The target is a DUF2007 domain-containing protein from a termite gut metagenome.

Target sequence: MIEVFSGFSWEAELVKGLLESTGIASMLKTGNLGSILPSSANNVVTVMVSEENYHSAMTVIRSQNVSL

Starting nanobody, numbered sequentially along its chain: DVQLVESGGGLVQAGGSLRVSCAASGRTSDIYTVGWFRQAPGKEREFVAAIRVLFDSTYYADSVKGRFTISRDSAKNTVYLQMNSLKPEDTAVYYCAAGDSLLYDSLYYEDEYDYWGQGTQVTVSS

Modelled complex:
């Protein structure tokens, strides 16, 4: 399993929903990233995919209709 | 390559407000995170705020939370940092930085950002 996104739980849930809507299985992992980051980091959730799905997942996430 | 140019710095009295801007040009489609860092004289550069373009989610250092607001205008490829209730300890050179990581911890570490602006001076007088 490889990380493709991490952030607030609401962000991670949206990313997971997006990936699964395109047929990419993903898992949410809650981590201890806050032990090395600001106090709010205890709310961090990570989206994980299989290594064979990494490129497809990143393409899906990065294809959302946003620009800087 | 990406070029970042900060503007809007200046002198302001404590309690006042100031907005700094970061205009991006070049291959901006590869940018997924824009962060603001600041460096006061004799101190290490520190994280201030970041915005991620995916959901426009925003992140703030504890020292500025509730006073500063990061936002963006995608039509202009520009990110703003609105600074309210300014204190003398906010005096610093403010830098914008851009990167392509989607990972939370990449927001806070300057070595995770690939592109940097020249900085804009903000001075808050008491």
């Amino acid at each position: 399993m490889i990380e493709v996104f991490s952030g607030f739980s609401w962000e991670a849930e949206l990313v997971k929903g997006l990936l699964e809507s395109t047929g990419i299985a993903s898992m949410l992992k809650t981590g201890n990233l806050g032990s090395i980051l600001p106090s709010s980091a205890n709310n961090v959730v990570t989206v994980m995919v299989s290594e064979e799905n990494y490129h497809s997942a990143m393409t899906v996430i990065r294809s959302q209709n946003v620009s800087l | 390559d990406v070029q970042l140019v900060e503007s809007g710095g200046g002198l302001v009295q404590a309690g006042g407000s100031l907005r700094v801007s970061c205009a991006a040009s070049g291959r901006t489609s590869d940018i997924y995170t824009v962060g603001w860092f600041r460096q006061a004289p004799g101190k290490e550069r520190e994280f201030v705020a970041a915005i991620r373009v995916l959901f426009d989610s925003t992140y703030y250092a504890d020292s500025v939370k509730g006073r500063f607001t990061i936002s963006r205008d995608s039509a202009k490829n520009t990110v703003y940092l609105q600074m309210n209730s300014l204190k003398p300890e906010d005096t610093a050179v403010y830098y914008c930085a851009a990167g392509d990581s989607l990972l939370y911890d990449s927001l806070y570490y300057e070595d995770e950002y690939d592109y940097w602006g020249q900085g804009t001076q903000v001075t808050v007088s008491s």

All structures and outcomes here are computed, so the rankings describe predicted interface quality, untested by experiment.

What does asparagine in place of Tyr104 do in the binder's CDR3 loop? The ranking holds steady, and the starting nanobody remains the working design. Asparagine gives up packing on the target's Gly7, Leu37 and Ala41 but keeps both hydrogen bonds to its Ser6. These come from the binder's backbone, which may explain the tolerance.

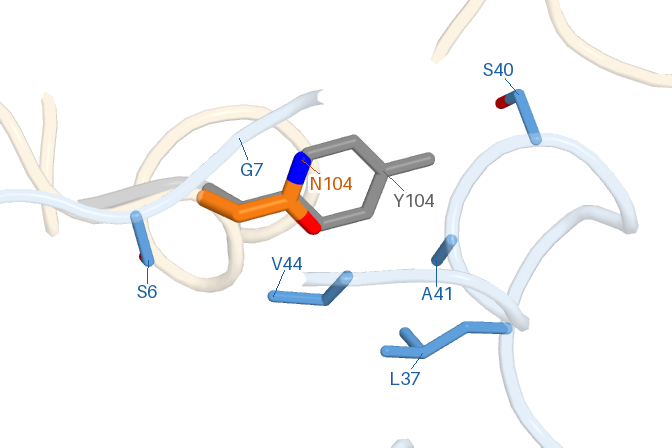
Asparagine (orange) in place of Tyr104 (gray), with target residues including Ser6, Leu37 and Val44 in blue. Only one of the repeated predictions is pictured each time, with dashes for its possible hydrogen bonds; some don't hold up in repeat predictions, and the text doesn't count them.

How does CDR3 fare with phenylalanine in place of Tyr108, arginine in place of Tyr109 and glycine in place of Asp111? The modelled interface improves, and all three substitutions enter the working design. Both tyrosines lay against the target's Leu37, and Tyr108 also against Pro38, yet none of the new residues makes a stable contact. The binder's Asp100 gains a salt bridge to the target's Arg62, but no single substitution can be credited.

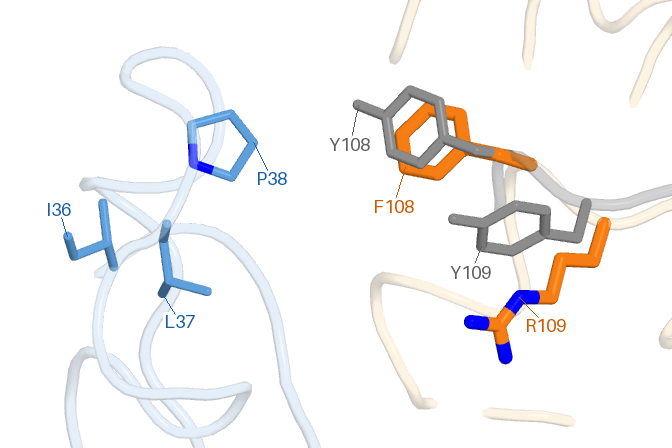
Phenylalanine in place of Tyr108 and arginine in place of Tyr109, with the target's Ile36, Leu37 and Pro38.

What follows from phenylalanine in place of Leu102, also in CDR3? The design ranks higher, and the substitution is kept. The ring retains leucine's packing on the target's Phe5, Met58 and Ile61 and its backbone bond to Ser6, while also reaching Arg62. Fuller coverage of this largely hydrophobic patch seems to outweigh the loss of the binder's Asp100 salt bridge and hydrogen bond to Arg62.

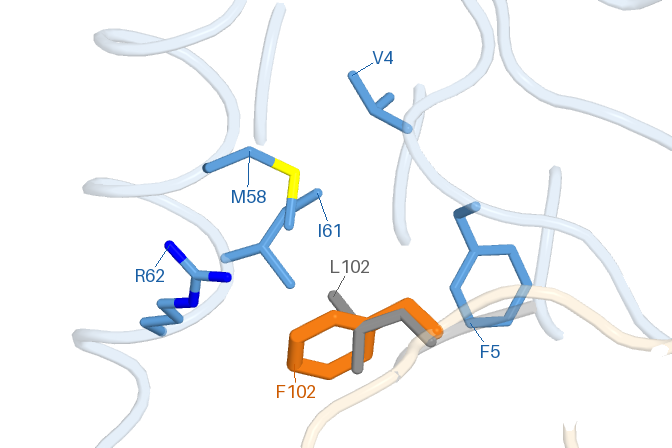
Phenylalanine in place of Leu102, with the target's Phe5, Met58, Ile61 and Arg62.

What happens with proline in place of Phe55 in CDR2 and isoleucine in place of Tyr104? The modelled interface deteriorates sharply, and both are dropped. Proline still meets the target's Trp10 and Glu11 but loses Leu14 and Val15 on the same helix. Isoleucine loses the backbone-to-backbone bond with the target's Ser6. Either loss could be responsible.

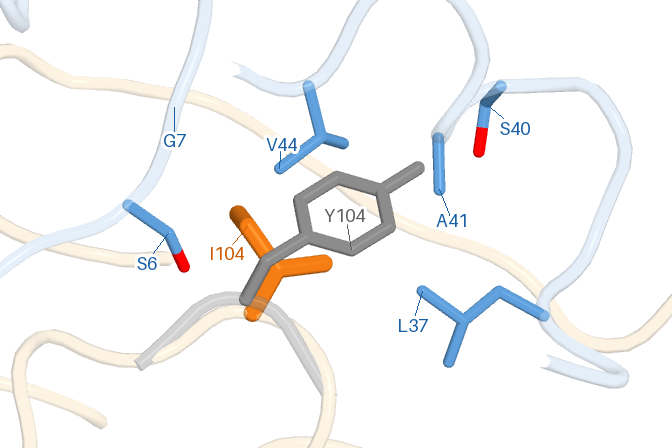
Isoleucine in place of Tyr104, with the target's Ser6, Gly7 and Val44.

Where does alanine in place of Ser106 leave the design? It ranks about level, and serine stays. Neither side chain at this CDR3 position has a lasting contact with the target, so removing the hydroxyl presumably costs little.

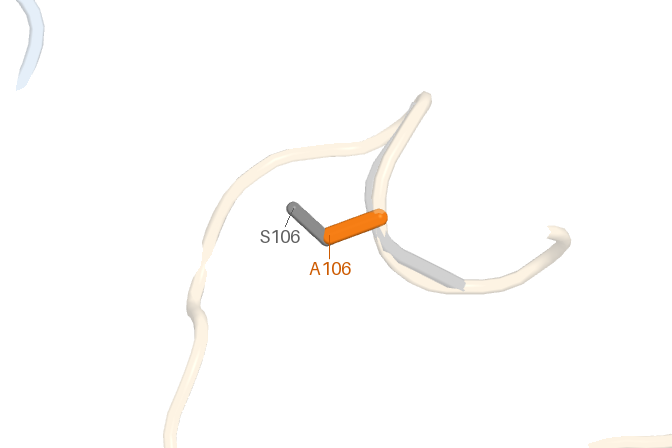
Alanine in place of Ser106, with no target residue close enough to draw.

How about tyrosine in place of Ile31 in CDR1, with lysine in place of Phe102? This pair ranks far lower and is discarded. Isoleucine packed on the target's Leu68, whereas tyrosine only grazes Asn65. Lysine loses the target's Phe5 and puts a positive charge near its Arg62. Repulsion and lost hydrophobic contact are both plausible causes.

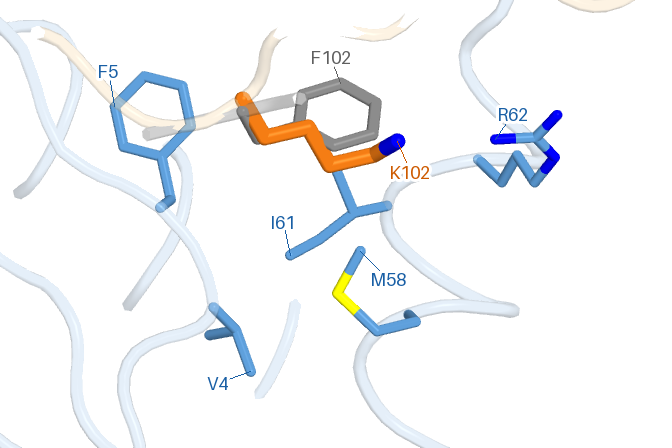
Lysine in place of Phe102, with the target's Phe5, Met58, Ile61 and Arg62.

What comes of serine in place of Phe55, glutamine in place of Ser57 and valine in place of Phe102? The ranking falls steeply, leaving the working design unchanged. Serine gains a hydrogen bond to the target's Glu11, and glutamine trades one with Glu11 for one with Trp10. However, position 55 loses the target's Leu14 and Val15, and valine packs only on Met58. The new polar contacts apparently cannot make up for two missing rings.

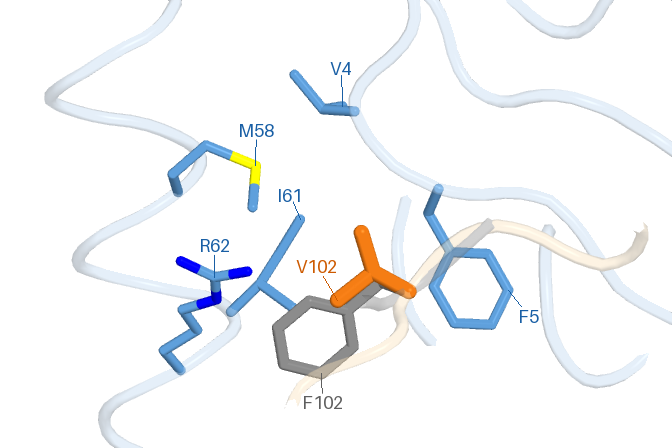
Valine in place of Phe102, with the target's Phe5, Met58 and Ile61.

What is the effect of phenylalanine in place of Thr28 in CDR1? There is no appreciable change, and threonine is retained. Either residue merely brushes the target's Leu68, so the added bulk finds no new surface. The binder's Ile31 loses its contact with Leu68 without evident cost.

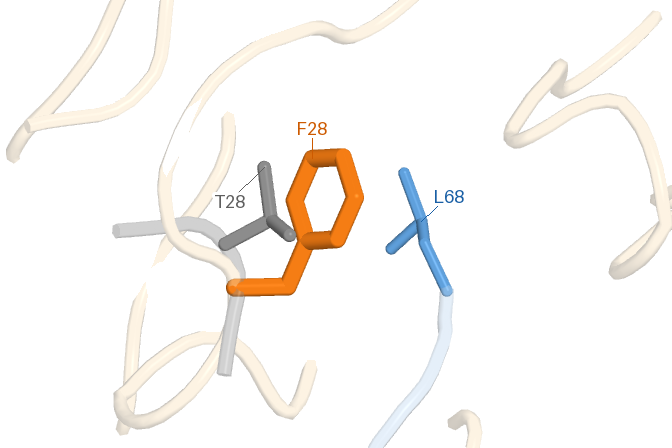
Phenylalanine in place of Thr28, with the target's Leu68.

How do leucine in place of Phe102 and tyrosine in place of Arg109 compare with the working design? These two reversions rank lower and are not kept. Position 109 has no stable target contact either way, while leucine gives up the ring's packing on the target's Arg62. The earlier comparison at position 102 alone makes leucine the likelier cause.

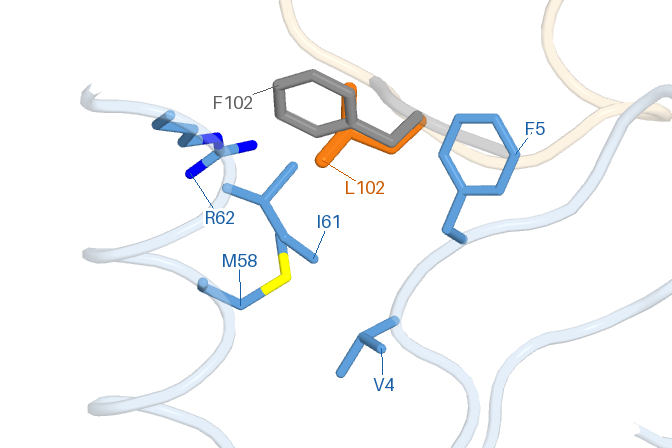
Leucine in place of Phe102, with the target's Phe5, Met58, Ile61 and Arg62.

And if leucine in place of Phe102 comes with tyrosine in place of Asp105 and aspartate in place of Phe108? The modelled interface deteriorates greatly, so none is adopted. Leucine again misses the target's Arg62, tyrosine adds packing on its Leu33, and position 108 still has no lasting partner. The binder's Ser57 also shifts its packing from the target's Trp10 and Glu11 to Phe8. These contacts do not fully explain so large a fall.

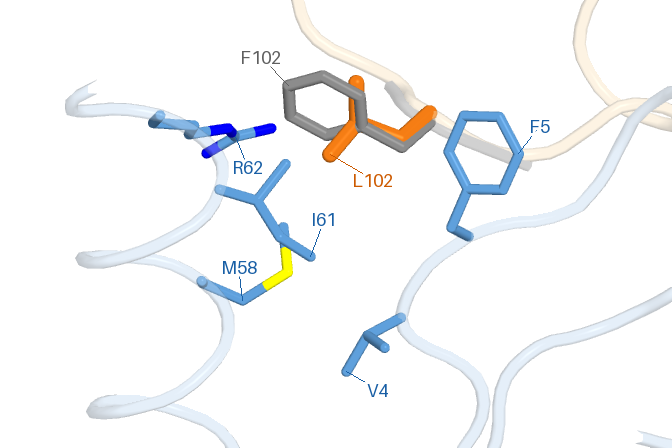
Leucine in place of Phe102, shown with the target's Phe5, Met58 and Ile61.

What does phenylalanine in place of Tyr32 do in CDR1? The ranking is essentially unchanged, and tyrosine stays. The ring still rests on the target's Arg62 but no longer hydrogen-bonds to that residue's backbone. That bond seems dispensable, though a regained salt bridge from the binder's Asp100 to Arg62 may compensate.

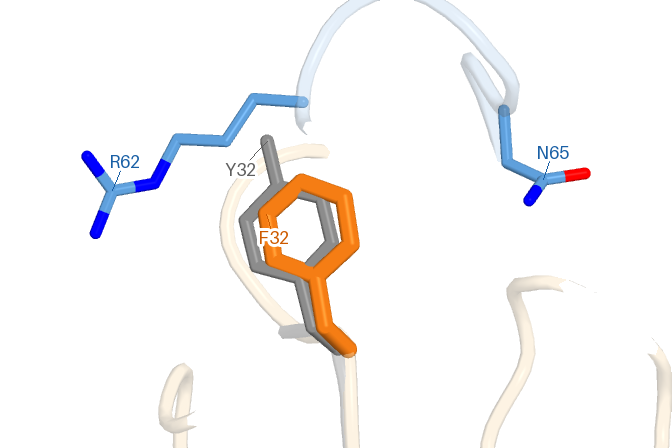
Phenylalanine in place of Tyr32, with the target's Arg62 and Asn65.

How does valine in place of Phe102 fare alone? It ranks lower and is set aside. Valine keeps the target's Phe5 and Met58 and the backbone bond to Ser6, but falls short of Ile61 and Arg62. The binder's Asp100 regains its bonds to Arg62, which suggests again that they are worth less than the ring.

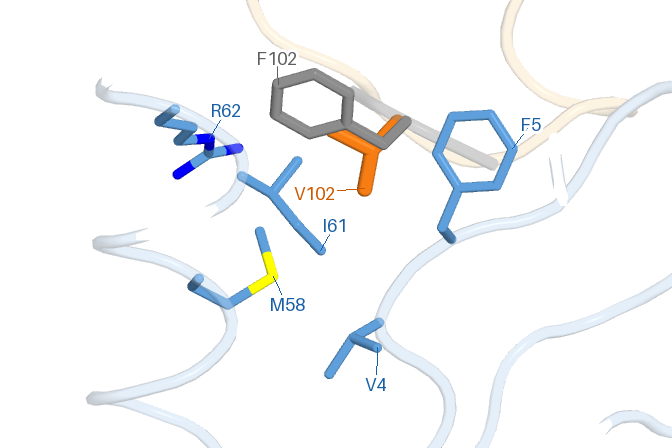
Valine in place of Phe102, with the target's Phe5, Met58, Ile61 and Arg62.

What results from threonine in place of Tyr32, valine in place of Phe55 and aspartate in place of Tyr59? The design drops far down the ranking, and all three are rejected. Threonine hardly reaches the target's Arg62, and valine loses Leu14 and Val15. Aspartate, in CDR2, gives up tyrosine's packing on the target's Phe8 and its hydrogen bond to Glu11. With three rings removed together, the blame cannot be divided.

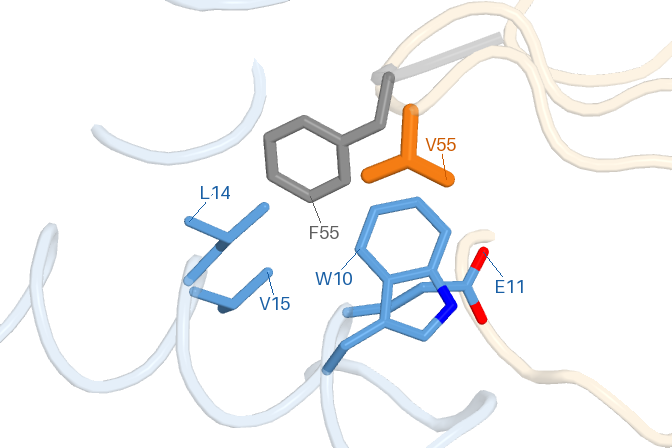
Valine in place of Phe55, with the target's Trp10, Glu11, Leu14 and Val15.

What about tyrosine in place of Phe102? The modelled interface deteriorates severely, and phenylalanine remains. Tyrosine keeps the target's Phe5, Met58 and Ile61 and the Ser6 bond, losing only Arg62. Leucine has the same contacts with a milder penalty, so perhaps the hydroxyl is crowded or buried without a partner.

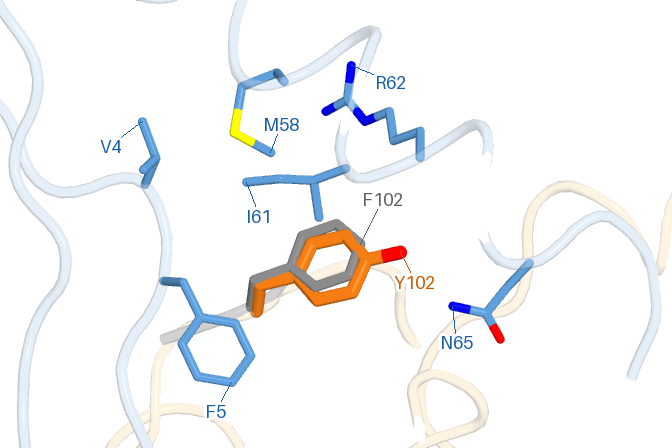
Tyrosine in place of Phe102, with the target's Phe5, Met58, Ile61 and Arg62.

How does CDR2 respond to tyrosine in place of Phe55 and threonine in place of Tyr59? The pair ranks higher and joins the working design. The new tyrosine holds the target's Trp10, Glu11 and Leu14, though not Val15. Threonine only skims the target's Phe8 and loses the bond to Glu11. Meanwhile, the binder's Ser57 picks up Phe8 and its Tyr32 reaches the target's Val66. This repacking may explain the gain, but neither substitution is tested alone.

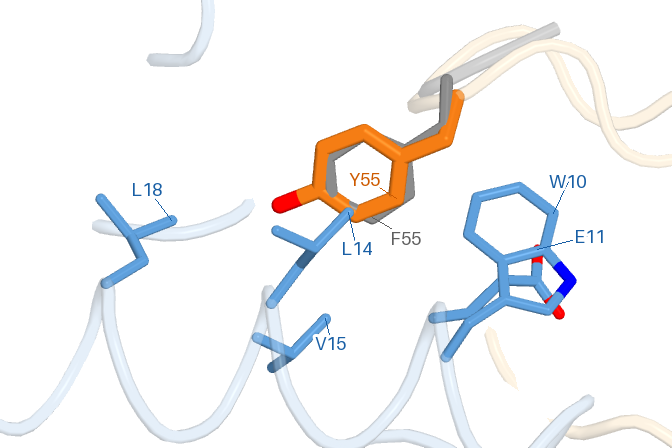
Tyrosine in place of Phe55, with the target's Trp10, Glu11, Leu14 and Val15.

What does arginine in place of Tyr104 bring? The design ranks lower, so tyrosine is kept. The bonds to the target's Ser6 survive, but packing on Phe8 and Ala41 and a hydrogen bond to Ser40 disappear. Tyrosine lacked the Phe8 and Ser40 contacts when asparagine was tolerated, so its ring may matter more now, or a charge may suit this site poorly.

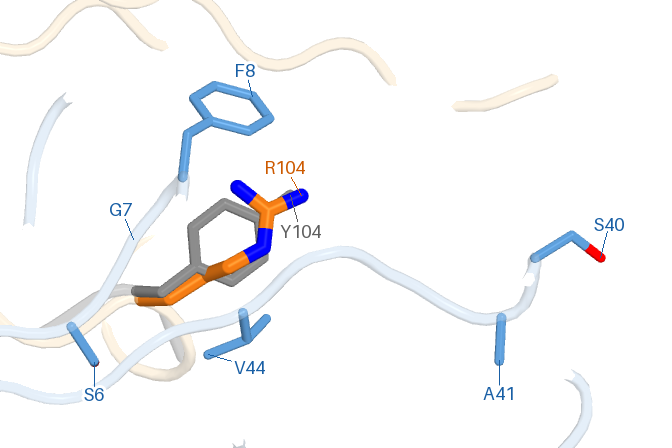
Arginine in place of Tyr104, with the target's Ser6, Phe8, Ser40 and Ala41.

What is the outcome of valine in place of Leu54, glycine in place of Tyr55 and methionine in place of Tyr104? The ranking plunges, and none is carried forward. Valine loses the target's Phe5 and scarcely meets Gln64, while glycine keeps only a glancing contact with Trp10. Methionine preserves the bonds to the target's Ser6 and adds Leu33, but loses Ser40 and Ala41. The stripped CDR2 packing is a likely, though unproven, cause.

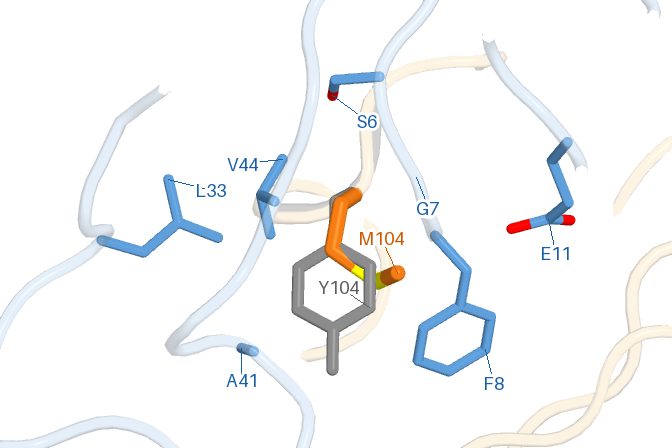
Methionine in place of Tyr104, with the target's Ser6, Phe8, Leu33 and Val44.

How does isoleucine in place of Val53 fare in CDR2? The two rank about equally, and valine stays. Isoleucine keeps the target's Leu68 and exchanges Val66 for Ser67, apparently an even trade along the target's tail.

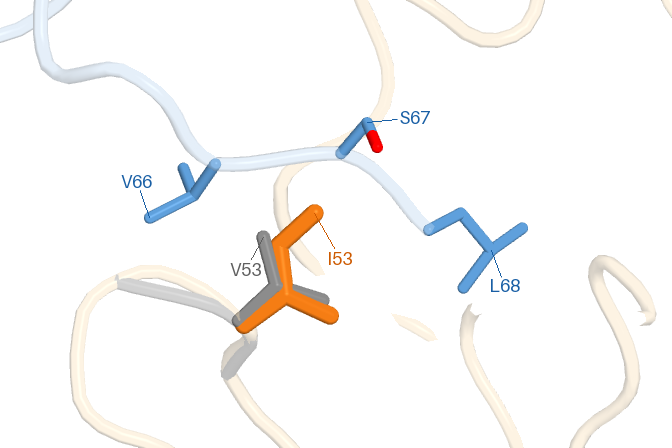
Isoleucine in place of Val53, with the target's Val66, Ser67 and Leu68.

The best design overall ranks far higher than the start and has a confidently predicted interface. It carries Tyr55, Thr59, Phe102, Phe108, Arg109 and Gly111.

Final sequence: DVQLVESGGGLVQAGGSLRVSCAASGRTSDIYTVGWFRQAPGKEREFVAAIRVLYDSTTYADSVKGRFTISRDSAKNTVYLQMNSLKPEDTAVYYCAAGDSFLYDSLFREGEYDYWGQGTQVTVSS

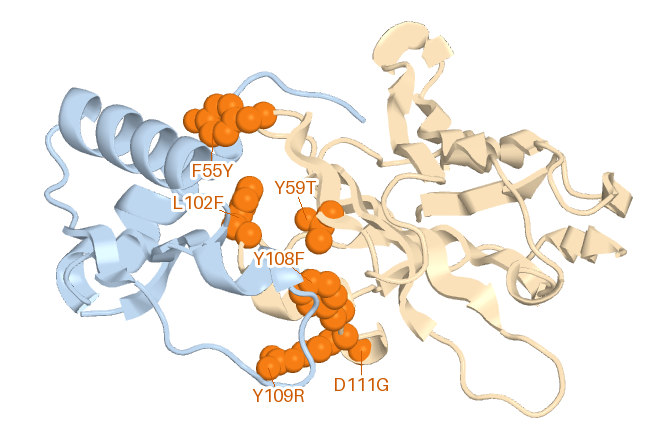
The final complex, with the target pale blue, the binder pale orange and side chains that differ from the start as orange spheres.

The predictions favor, most clearly, phenylalanine at binder position 102, covering the target's Phe5, Met58, Ile61 and Arg62. They also favor an aromatic ring at position 55 against the target's Trp10, Glu11 and Leu14, although every smaller replacement came with other substitutions. The backbones of positions 102 and 104 pair with the target's Ser6, and tyrosine suits 104 in the final setting. The binder's Arg52, never varied, forms a salt bridge with the target's Glu11, while small aliphatic side chains at 31, 34 and 53 meet its Leu68.

The models argue against smaller side chains, tyrosine and probably lysine at 102, against arginine at 104, and against shrinking 55. The salt bridge from the binder's Asp100 to the target's Arg62 appears not to be worth the ring at 102.